# A nanobody against a Bacillota DNA lyase

The most distinctive residue of this site is one of its smallest: an alanine in a target loop, whose backbone is hydrogen-bonded by nanobody side chains. The target is a DNA-(apurinic or apyrimidinic site) lyase from Bacillota, possibly one domain of it, and the binder is a 112-residue nanobody (VHH). All structures and binding changes here are computed, and none has been checked by measurement.

Target sequence: MKVDFVDGNIIVTDVECFSLALSLDCGQAFRWRQNAGVWRGVVKDKELFVSQEKEKLIFYNLKKDDLPFWIKYFDLERDYRGILDTLMCDESLNTACREYYGIRILRQEPWEALCSFIISSNNNIPRIKGIIERLCRLFGNRISEEAWAFPTVKQLSHLSPEDLAPIRAGFRSKYIVDAVQKINKEEVSLERIKGLAYEDAKLELMKIKGVGEKVADCALLYGFNYLETFPKDVWVKRVLSELYPEGLPECVNGYKGIAQQYLFHWRRNRTN

Starting nanobody: EVQLVESGGGLVQAGGSLRLSCVASGIDIRRRLMAWYRQPPGNERDWVATISGGITKYADSVKGRFTVSRDNAKNTLYLQMNSLEPEDTATYYCWDLLRQIWGQGTLVTVSS

The two are predicted to dock like this:
Amino acid sequence: MKVDFVDGNIIVTDVECFSLALSLDCGQAFRWRQNAGVWRGVVKDKELFVSQEKEKLIFYNLKKDDLPFWIKYFDLERDYRGILDTLMCDESLNTACREYYGIRILRQEPWEALCSFIISSNNNIPRIKGIIERLCRLFGNRISEEAWAFPTVKQLSHLSPEDLAPIRAGFRSKYIVDAVQKINKEEVSLERIKGLAYEDAKLELMKIKGVGEKVADCALLYGFNYLETFPKDVWVKRVLSELYPEGLPECVNGYKGIAQQYLFHWRRNRTN
Amino acid sequence: EVQLVESGGGLVQAGGSLRLSCVASGIDIRRRLMAWYRQPPGNERDWVATISGGITKYADSVKGRFTVSRDNAKNTLYLQMNSLEPEDTATYYCWDLLRQIWGQGTLVTVSS
Repeated sequence: MKVDFVDGNIIVTDVECFSLALSLDCGQAFRWRQNAGVWRGVVKDKELFVSQEKEKLIFYNLKKDDLPFWIKYFDLERDYRGILDTLMCDESLNTACREYYGIRILRQEPWEALCSFIISSNNNIPRIKGIIERLCRLFGNRISEEAWAFPTVKQLSHLSPEDLAPIRAGFRSKYIVDAVQKINKEEVSLERIKGLAYEDAKLELMKIKGVGEKVADCALLYGFNYLETFPKDVWVKRVLSELYPEGLPECVNGYKGIAQQYLFHWRRNRTN
Repeated sequence: EVQLVESGGGLVQAGGSLRLSCVASGIDIRRRLMAWYRQPPGNERDWVATISGGITKYADSVKGRFTVSRDNAKNTLYLQMNSLEPEDTATYYCWDLLRQIWGQGTLVTVSS
């Protein structure tokens, strides 16, 4: 990758095996929208405007010191070409990887990912985005004219489920409060999870009310970069039964999370 | 208070040219992420062009025909429209992406 600075913008060239649009619009993140040919999002307390032209990324009005955060967030330094070549050992994965070439698992913030996937329980993407927008606007710090940071655990620590009524999360409000309380009291430690093996990390997260196996796996995959994590929803379970009745091939070992993202997106977009 | 005021619209024959202006007040457009949109009669607003500093981006339908630019001294954004087609008939708006603020619009009518 090569970095150039132009009029307060940062241009990163020679970005290989990456699609900004596919990565931001594949169901893993809920705070990105495209307008005027530009993707806008907020991660933690950082607002970004970014676009892509082939292997060139344009970061609009971005300070040089903030670029490393976004290089990490988009996981741009990981050898995805090598990973995908390994996954292509399997015929169905080969097809999915070729058709949706450039999806990357975003390295999201642990709390933001956990909270977002609690909100995702029994829910649809437009409603999830609306709930998260209201949560951030009501309880997060304003960081620009039209952007609010994701509220921290500390900022939510004094709220009851009733105080969350305005975000319209329904039964999920009590689960958000339980997560906040258990993290604040160190009954669940997001820092400790970073050092745990997958099974122990999953059990730790599942101490939270409303966090079952799927929500825990999503949080581990997207918030902690546990790439061996394989979240199972209705679409993924369908792929497993149709294509892998005897189990996943060995070539996905270590990268099951990446494999599932390609299979999920590929299967969902096949209208048959 | 931020205001965007478009002007320069009018009636023009197919193949002709127009230059639209968007005068900004309350913001400094030098490094602002600005865009042009258009709304054809009876339709939703469509993106036309985006500018930030020396970086420009265009919708496929206008590439090669339209040019977005700015005059920092006048705090003004321009849209130069060449080789106009009847399909370019629309109300044209400038837009500040950061504030999500629209101007009032200027009508362009392209006759065949």

Numbering is sequential along each chain, with no antibody scheme applied. The alanine is target Ala36, and its hydrogen-bond partners are the binder's framework Tyr37 and Trp47 and CDR2 Thr50. Elsewhere, CDR2 meets target Asp7, Asn9, Ile11, Ile58 and Tyr60. CDR1 reaches target Phe49, Tyr60 and Asn61, while CDR3 runs from Asn35 and Phe49 to Glu145 and Glu146. Each mutant is built on the current lead and compared with it.

## Gly53→His

The Gly53→His mutant is predicted to be strongly detrimental. Binder Gly53, in CDR2, only grazes target Asp7, and with histidine there the nanobody has no reliable docked pose. Glycine takes little room and allows backbone angles that other residues resist, so the loop may depend on either property. The starting design remains the lead.

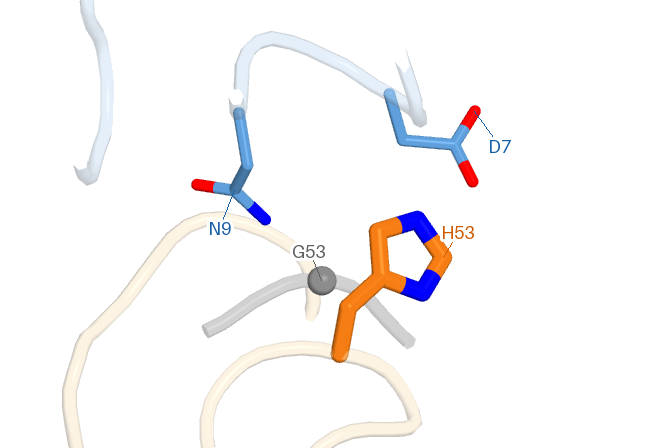
Gly53→His near target Asp7 and Asn9, with the old side chain in gray, the new one in orange and target residues in blue. These views use one predicted model apiece and draw its polar contacts as dashes; some don't hold up in repeat predictions, and the text doesn't count them.

## Leu33→Phe/Leu97→Arg

Taken as a pair, Leu33→Phe/Leu97→Arg appears in the model to disfavor binding sharply. Binder Leu33 in CDR1 rests against target Phe49 and Tyr60, and Leu97 in CDR3 against target Ala36. The mutant cannot be placed with confidence. A rigid ring could crowd the aromatic patch, or a long charged chain could fit poorly beside Ala36, but the effects cannot be separated. Both leucines stay.

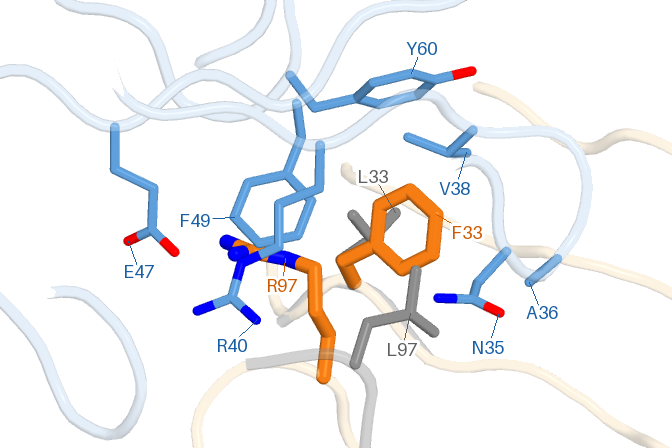
Leu33→Phe/Leu97→Arg laid onto the earlier design's pose, with target Ala36, Val38, Arg40, Phe49 and Tyr60.

## Gln100→Phe

Gln100→Phe is unfavorable for predicted binding. The binder's CDR3 glutamine lies against target Glu146, whereas the phenylalanine mutant yields no dependable pose. A nonpolar ring probably makes a poor neighbor for this charged surface, and the replacement is dropped.

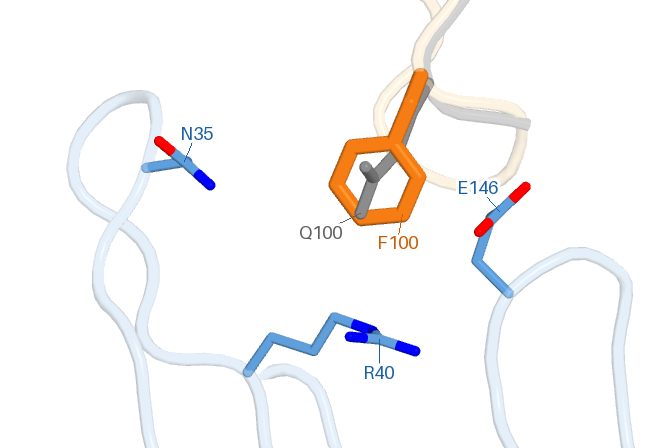
Gln100→Phe with target Asn35, Arg40 and Glu146.

## Ser52→Gly/Gly53→His

Modelling the Ser52→Gly/Gly53→His mutant shows a large loss. Binder Ser52 in CDR2 hydrogen-bonds to target Asn9 through both backbone and side chain and leans on Tyr60, while Gly53 skims Asp7. The mutant's placement is uncertain. Moving the glycine one position earlier does not rescue His53, and because that histidine is damaging alone, the cost of losing the serine remains unknown. Neither replacement is kept.

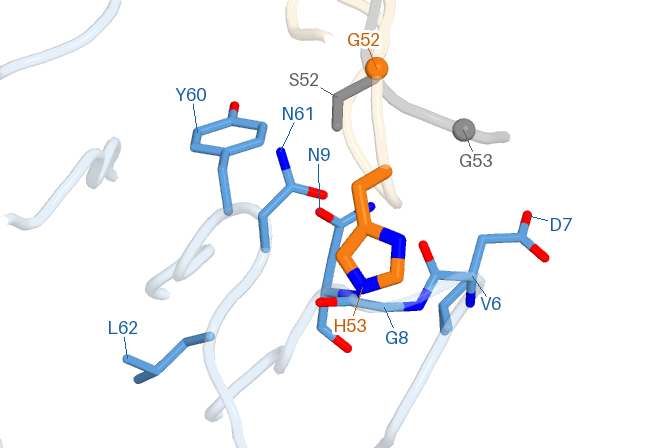
Ser52→Gly/Gly53→His laid onto the earlier design's pose, near target Asp7, Asn9, Tyr60 and Asn61.

## Leu98→Tyr

Taken on its own, Leu98→Tyr is predicted to favor binding. Binder Leu98 in CDR3 sits against target Phe49. Tyrosine keeps that contact and adds a hydrogen bond to target Asn61, while neighboring binder Leu97 gains packing on target Val38. The likely advantage is that tyrosine offers a ring to the nonpolar patch and a hydroxyl to its polar edge. This mutant becomes the current lead.

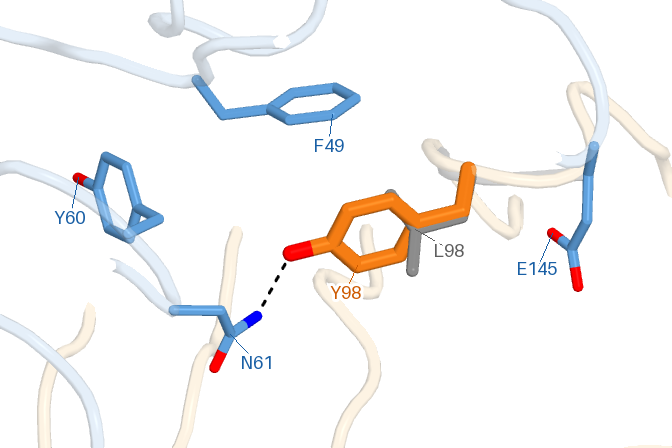
Leu98→Tyr with target Phe49, Tyr60, Asn61 and Glu145.

## Lys57→Tyr

Lys57→Tyr is highly unfavorable for computed binding. In the current lead, this CDR2 lysine lies along target Gly37 and Ser51, and in the starting model it forms a salt bridge with target Glu53. With tyrosine, no trustworthy pose emerges. A slim, flexible, positive side chain probably suits this spot better than a broad neutral ring, so lysine stays.

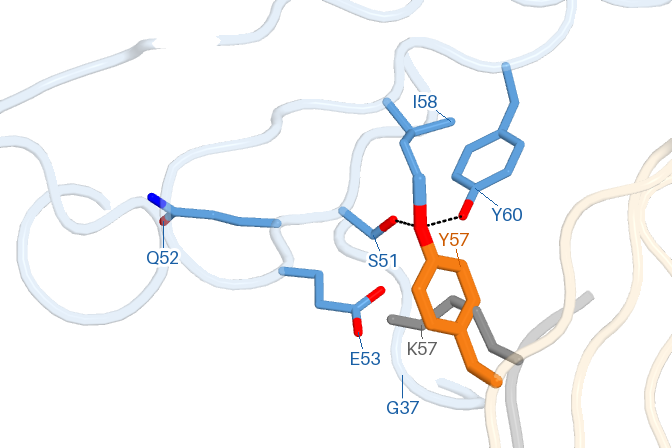
Lys57→Tyr with target Gly37, Ser51, Glu53 and Ile58.

## Ser52→Arg

The verdict on the Ser52→Arg mutant is a steep predicted decline. Binder Ser52 bonds to target Asn9 and nestles against Tyr60, and arginine leaves the complex without a well-defined arrangement. A long side chain presumably cannot reproduce the short-range bonding of the serine hydroxyl. The current lead is unchanged.

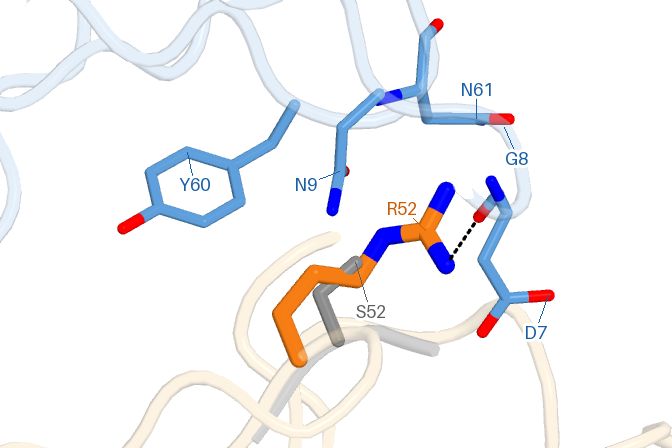
Ser52→Arg with target Asp7, Asn9, Tyr60 and Asn61.

## Ile55→Tyr

By itself, Ile55→Tyr appears to weaken modelled binding greatly. Binder Ile55 in CDR2 fits against target Asn9, Ile11 and Ile58, a largely aliphatic strand surface. The tyrosine mutant finds no convincing pose. A compact branched chain seems to match this surface better than a long ring with a polar tip, and isoleucine is retained.

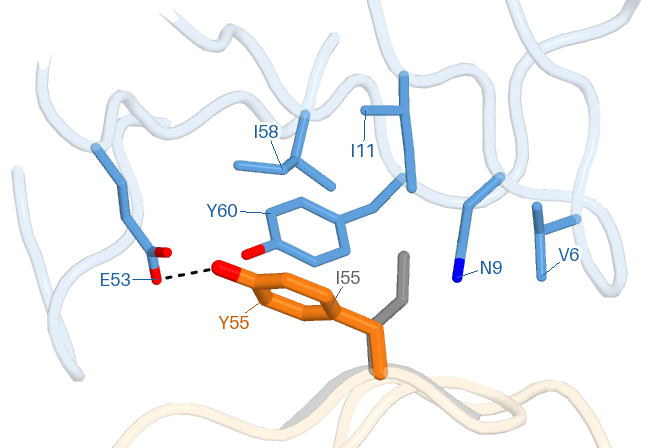
Ile55→Tyr with target Asn9, Ile11, Ile58 and Tyr60.

## Arg31→Asn

Arg31→Asn is favorable for predicted binding. In the current lead, this CDR1 arginine makes only slight contact with target Asn61. Asparagine packs against target Asp7 and restores the backbone hydrogen bond to Asn61 seen in the starting model. Since that bond comes from the main chain, the shorter residue may help by letting the loop settle closer. Asn31 joins Tyr98 in the current lead.

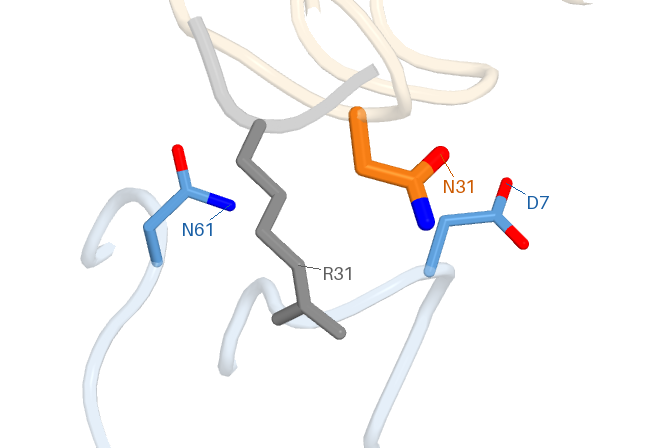
Arg31→Asn with target Asp7 and Asn61.

## Gln100→Ile

The Gln100→Ile mutant is computed to be detrimental. Binder Gln100 now just brushes target Arg40 and Glu146, and isoleucine keeps only the faint contact with Glu146. So small a contact change explains little, although the result agrees with phenylalanine in suggesting that nonpolar groups gain nothing here. Glutamine stays.

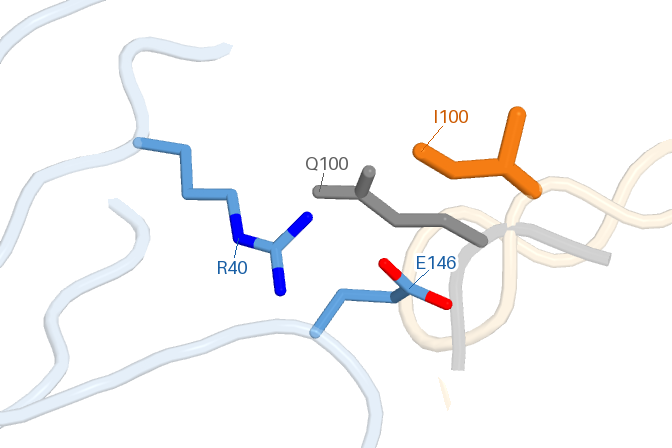
Gln100→Ile with target Arg40 and Glu146.

## Ser52→Arg alongside Asn31

As a single replacement in the lead carrying Asn31, Ser52→Arg is again predicted to disfavor binding heavily. The binder's serine still engages target Asn9 and Tyr60, and the arginine mutant again cannot be docked with confidence. The change in CDR1 apparently makes no room for it, and Ser52 is retained.

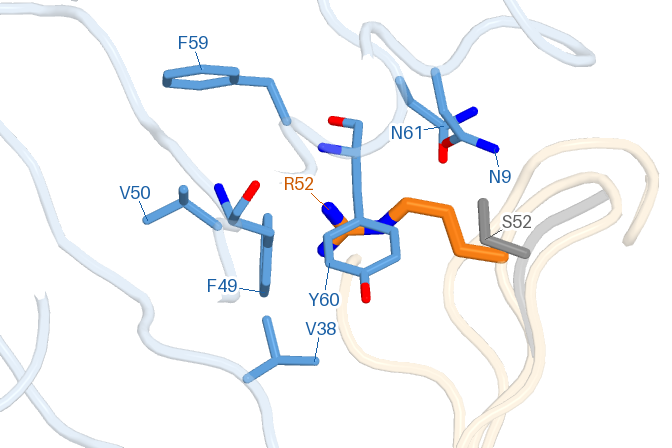
Ser52→Arg laid onto the earlier design's pose, with target Asn9, Phe49, Tyr60 and Asn61.

## Gln100→Glu

Gln100→Glu is favorable for modelled binding. Where the binder's glutamine hardly reaches target Arg40 and Glu146, glutamate forms salt bridges with target Arg33 and Arg40. Binder Leu97 and Tyr98 also gain backbone hydrogen bonds to Arg40. The two side chains are nearly the same shape, so charge is the probable cause, with attraction to the arginines outweighing the like charge of nearby Glu146. Glu100 is carried into the current lead.

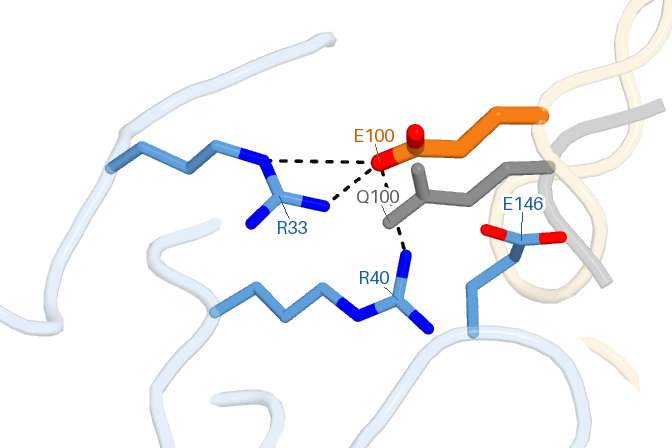
Gln100→Glu with target Arg33, Arg40 and Glu146.

## Arg30→Ser/Glu100→Asp

The prediction for the Arg30→Ser/Glu100→Asp mutant is detrimental. Neither arginine nor serine at binder position 30, in CDR1, holds a lasting target contact. Asp100 loses the salt bridges to target Arg33 and Arg40 and merely skims Glu146, and the backbone bonds from binder Leu97 and Tyr98 to Arg40 disappear. Binder Asp96 is no longer close to the like charge of target Glu145, but any relief is insufficient. Aspartate, one methylene shorter, probably falls short of the arginines, although an indirect effect of Ser30 cannot be excluded. Both replacements are discarded.

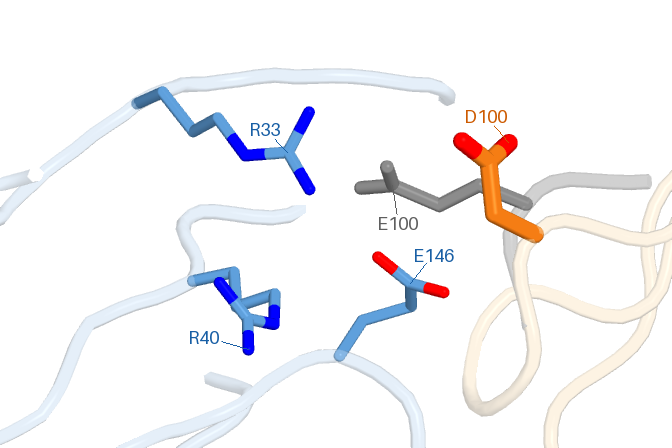
Glu100→Asp with target Arg33, Arg40 and Glu146.

## Ser52→Thr/Arg99→His

Taken together, Ser52→Thr/Arg99→His appears to reduce computed binding severely. Binder Thr52 still touches target Tyr60 but loses serine's hydrogen bonds to Asn9, perhaps because its extra methyl misaligns the hydroxyl and backbone. In CDR3, His99 stays against target Glu145 without arginine's salt bridge. Binder Lys57 also leaves target Ser51, and binder Asp96 moves away from Glu145. Either replacement could account for the decline, and neither is carried forward.

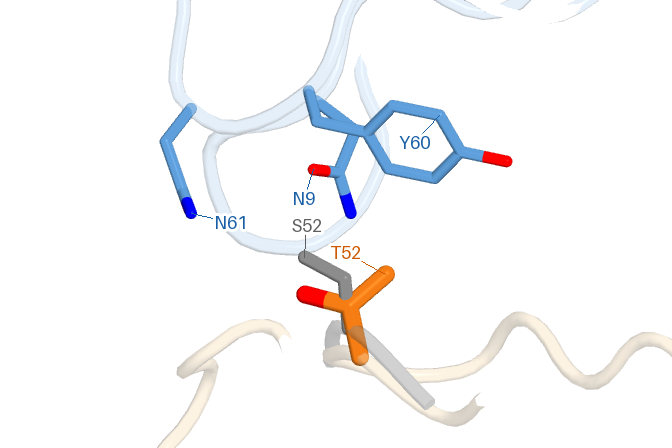
Ser52→Thr with target Asn9, Tyr60 and Asn61.

## Gly54→Ser/Arg99→Lys

Gly54→Ser/Arg99→Lys is favorable for predicted binding. Binder Ser54 in CDR2 keeps glycine's backbone hydrogen bond to target Asp7 and adds one from its hydroxyl, a good partner for a carboxylate. Binder Lys99 still lies against target Glu145, but it gives up the salt bridge and approaches the like charge of target Arg142. The contacts make serine the more plausible contributor, though no mutant isolates it. They also show that a salt bridge from position 99 is dispensable in this combination. Both replacements are kept.

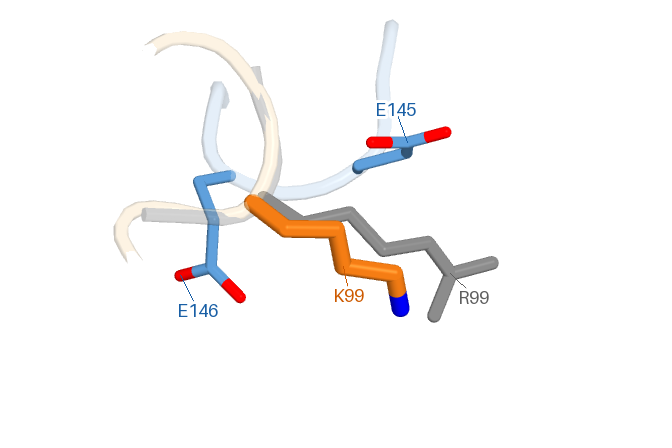
Arg99→Lys with target Glu145 and Glu146.

## The resulting design

The best design overall carries Arg31→Asn/Gly54→Ser/Leu98→Tyr/Arg99→Lys/Gln100→Glu. It is predicted to bind far better than the starting nanobody, and its interface is modelled with confidence. In that model, binder Arg32 forms a salt bridge with target Glu145.

Final nanobody: EVQLVESGGGLVQAGGSLRLSCVASGIDIRNRLMAWYRQPPGNERDWVATISGSITKYADSVKGRFTVSRDNAKNTLYLQMNSLEPEDTATYYCWDLYKEIWGQGTLVTVSS

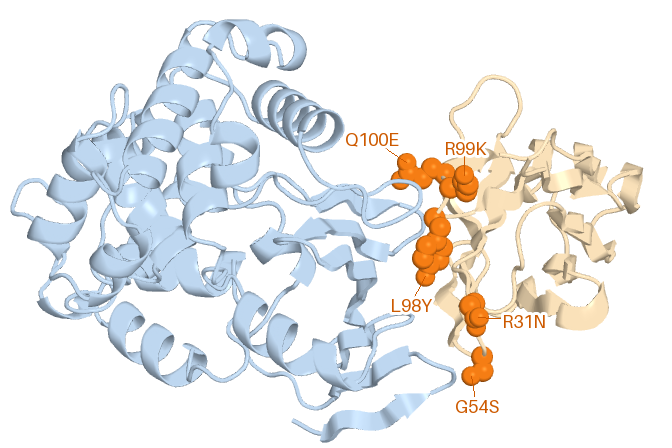
The whole final complex, with the target in pale blue, the binder in pale orange and the side chains that differ from the start as orange spheres.

## What this target wants from a binder

The predictions favor a binder that holds the backbone of target Ala36 with Tyr37, Trp47 and Thr50, although those positions are never varied here. Around this center, they favor retaining binder Leu33 and Leu97 against target Val38 and its neighbors, and Ile55 against Ile11 and Ile58. Tyrosine at binder position 98 suits the span from target Phe49 to Asn61.

At the polar edges, reach appears to matter as much as chemistry. The models prefer binder Glu100 for target Arg33 and Arg40, Lys57 near Glu53, and a short Asn31 beside Asn61. In CDR2 they favor Ser52 for target Asn9, glycine at 53, and probably Ser54 for Asp7. Binder position 99 accommodates arginine or lysine beside target Glu145.

The predictions argue most strongly against bulk in CDR2, where large replacements at 52, 53, 55 and 57 all leave the pose uncertain. They also disfavor nonpolar residues, and probably the shorter aspartate, at position 100, along with the combinations Leu33→Phe/Leu97→Arg and Ser52→Thr/Arg99→His.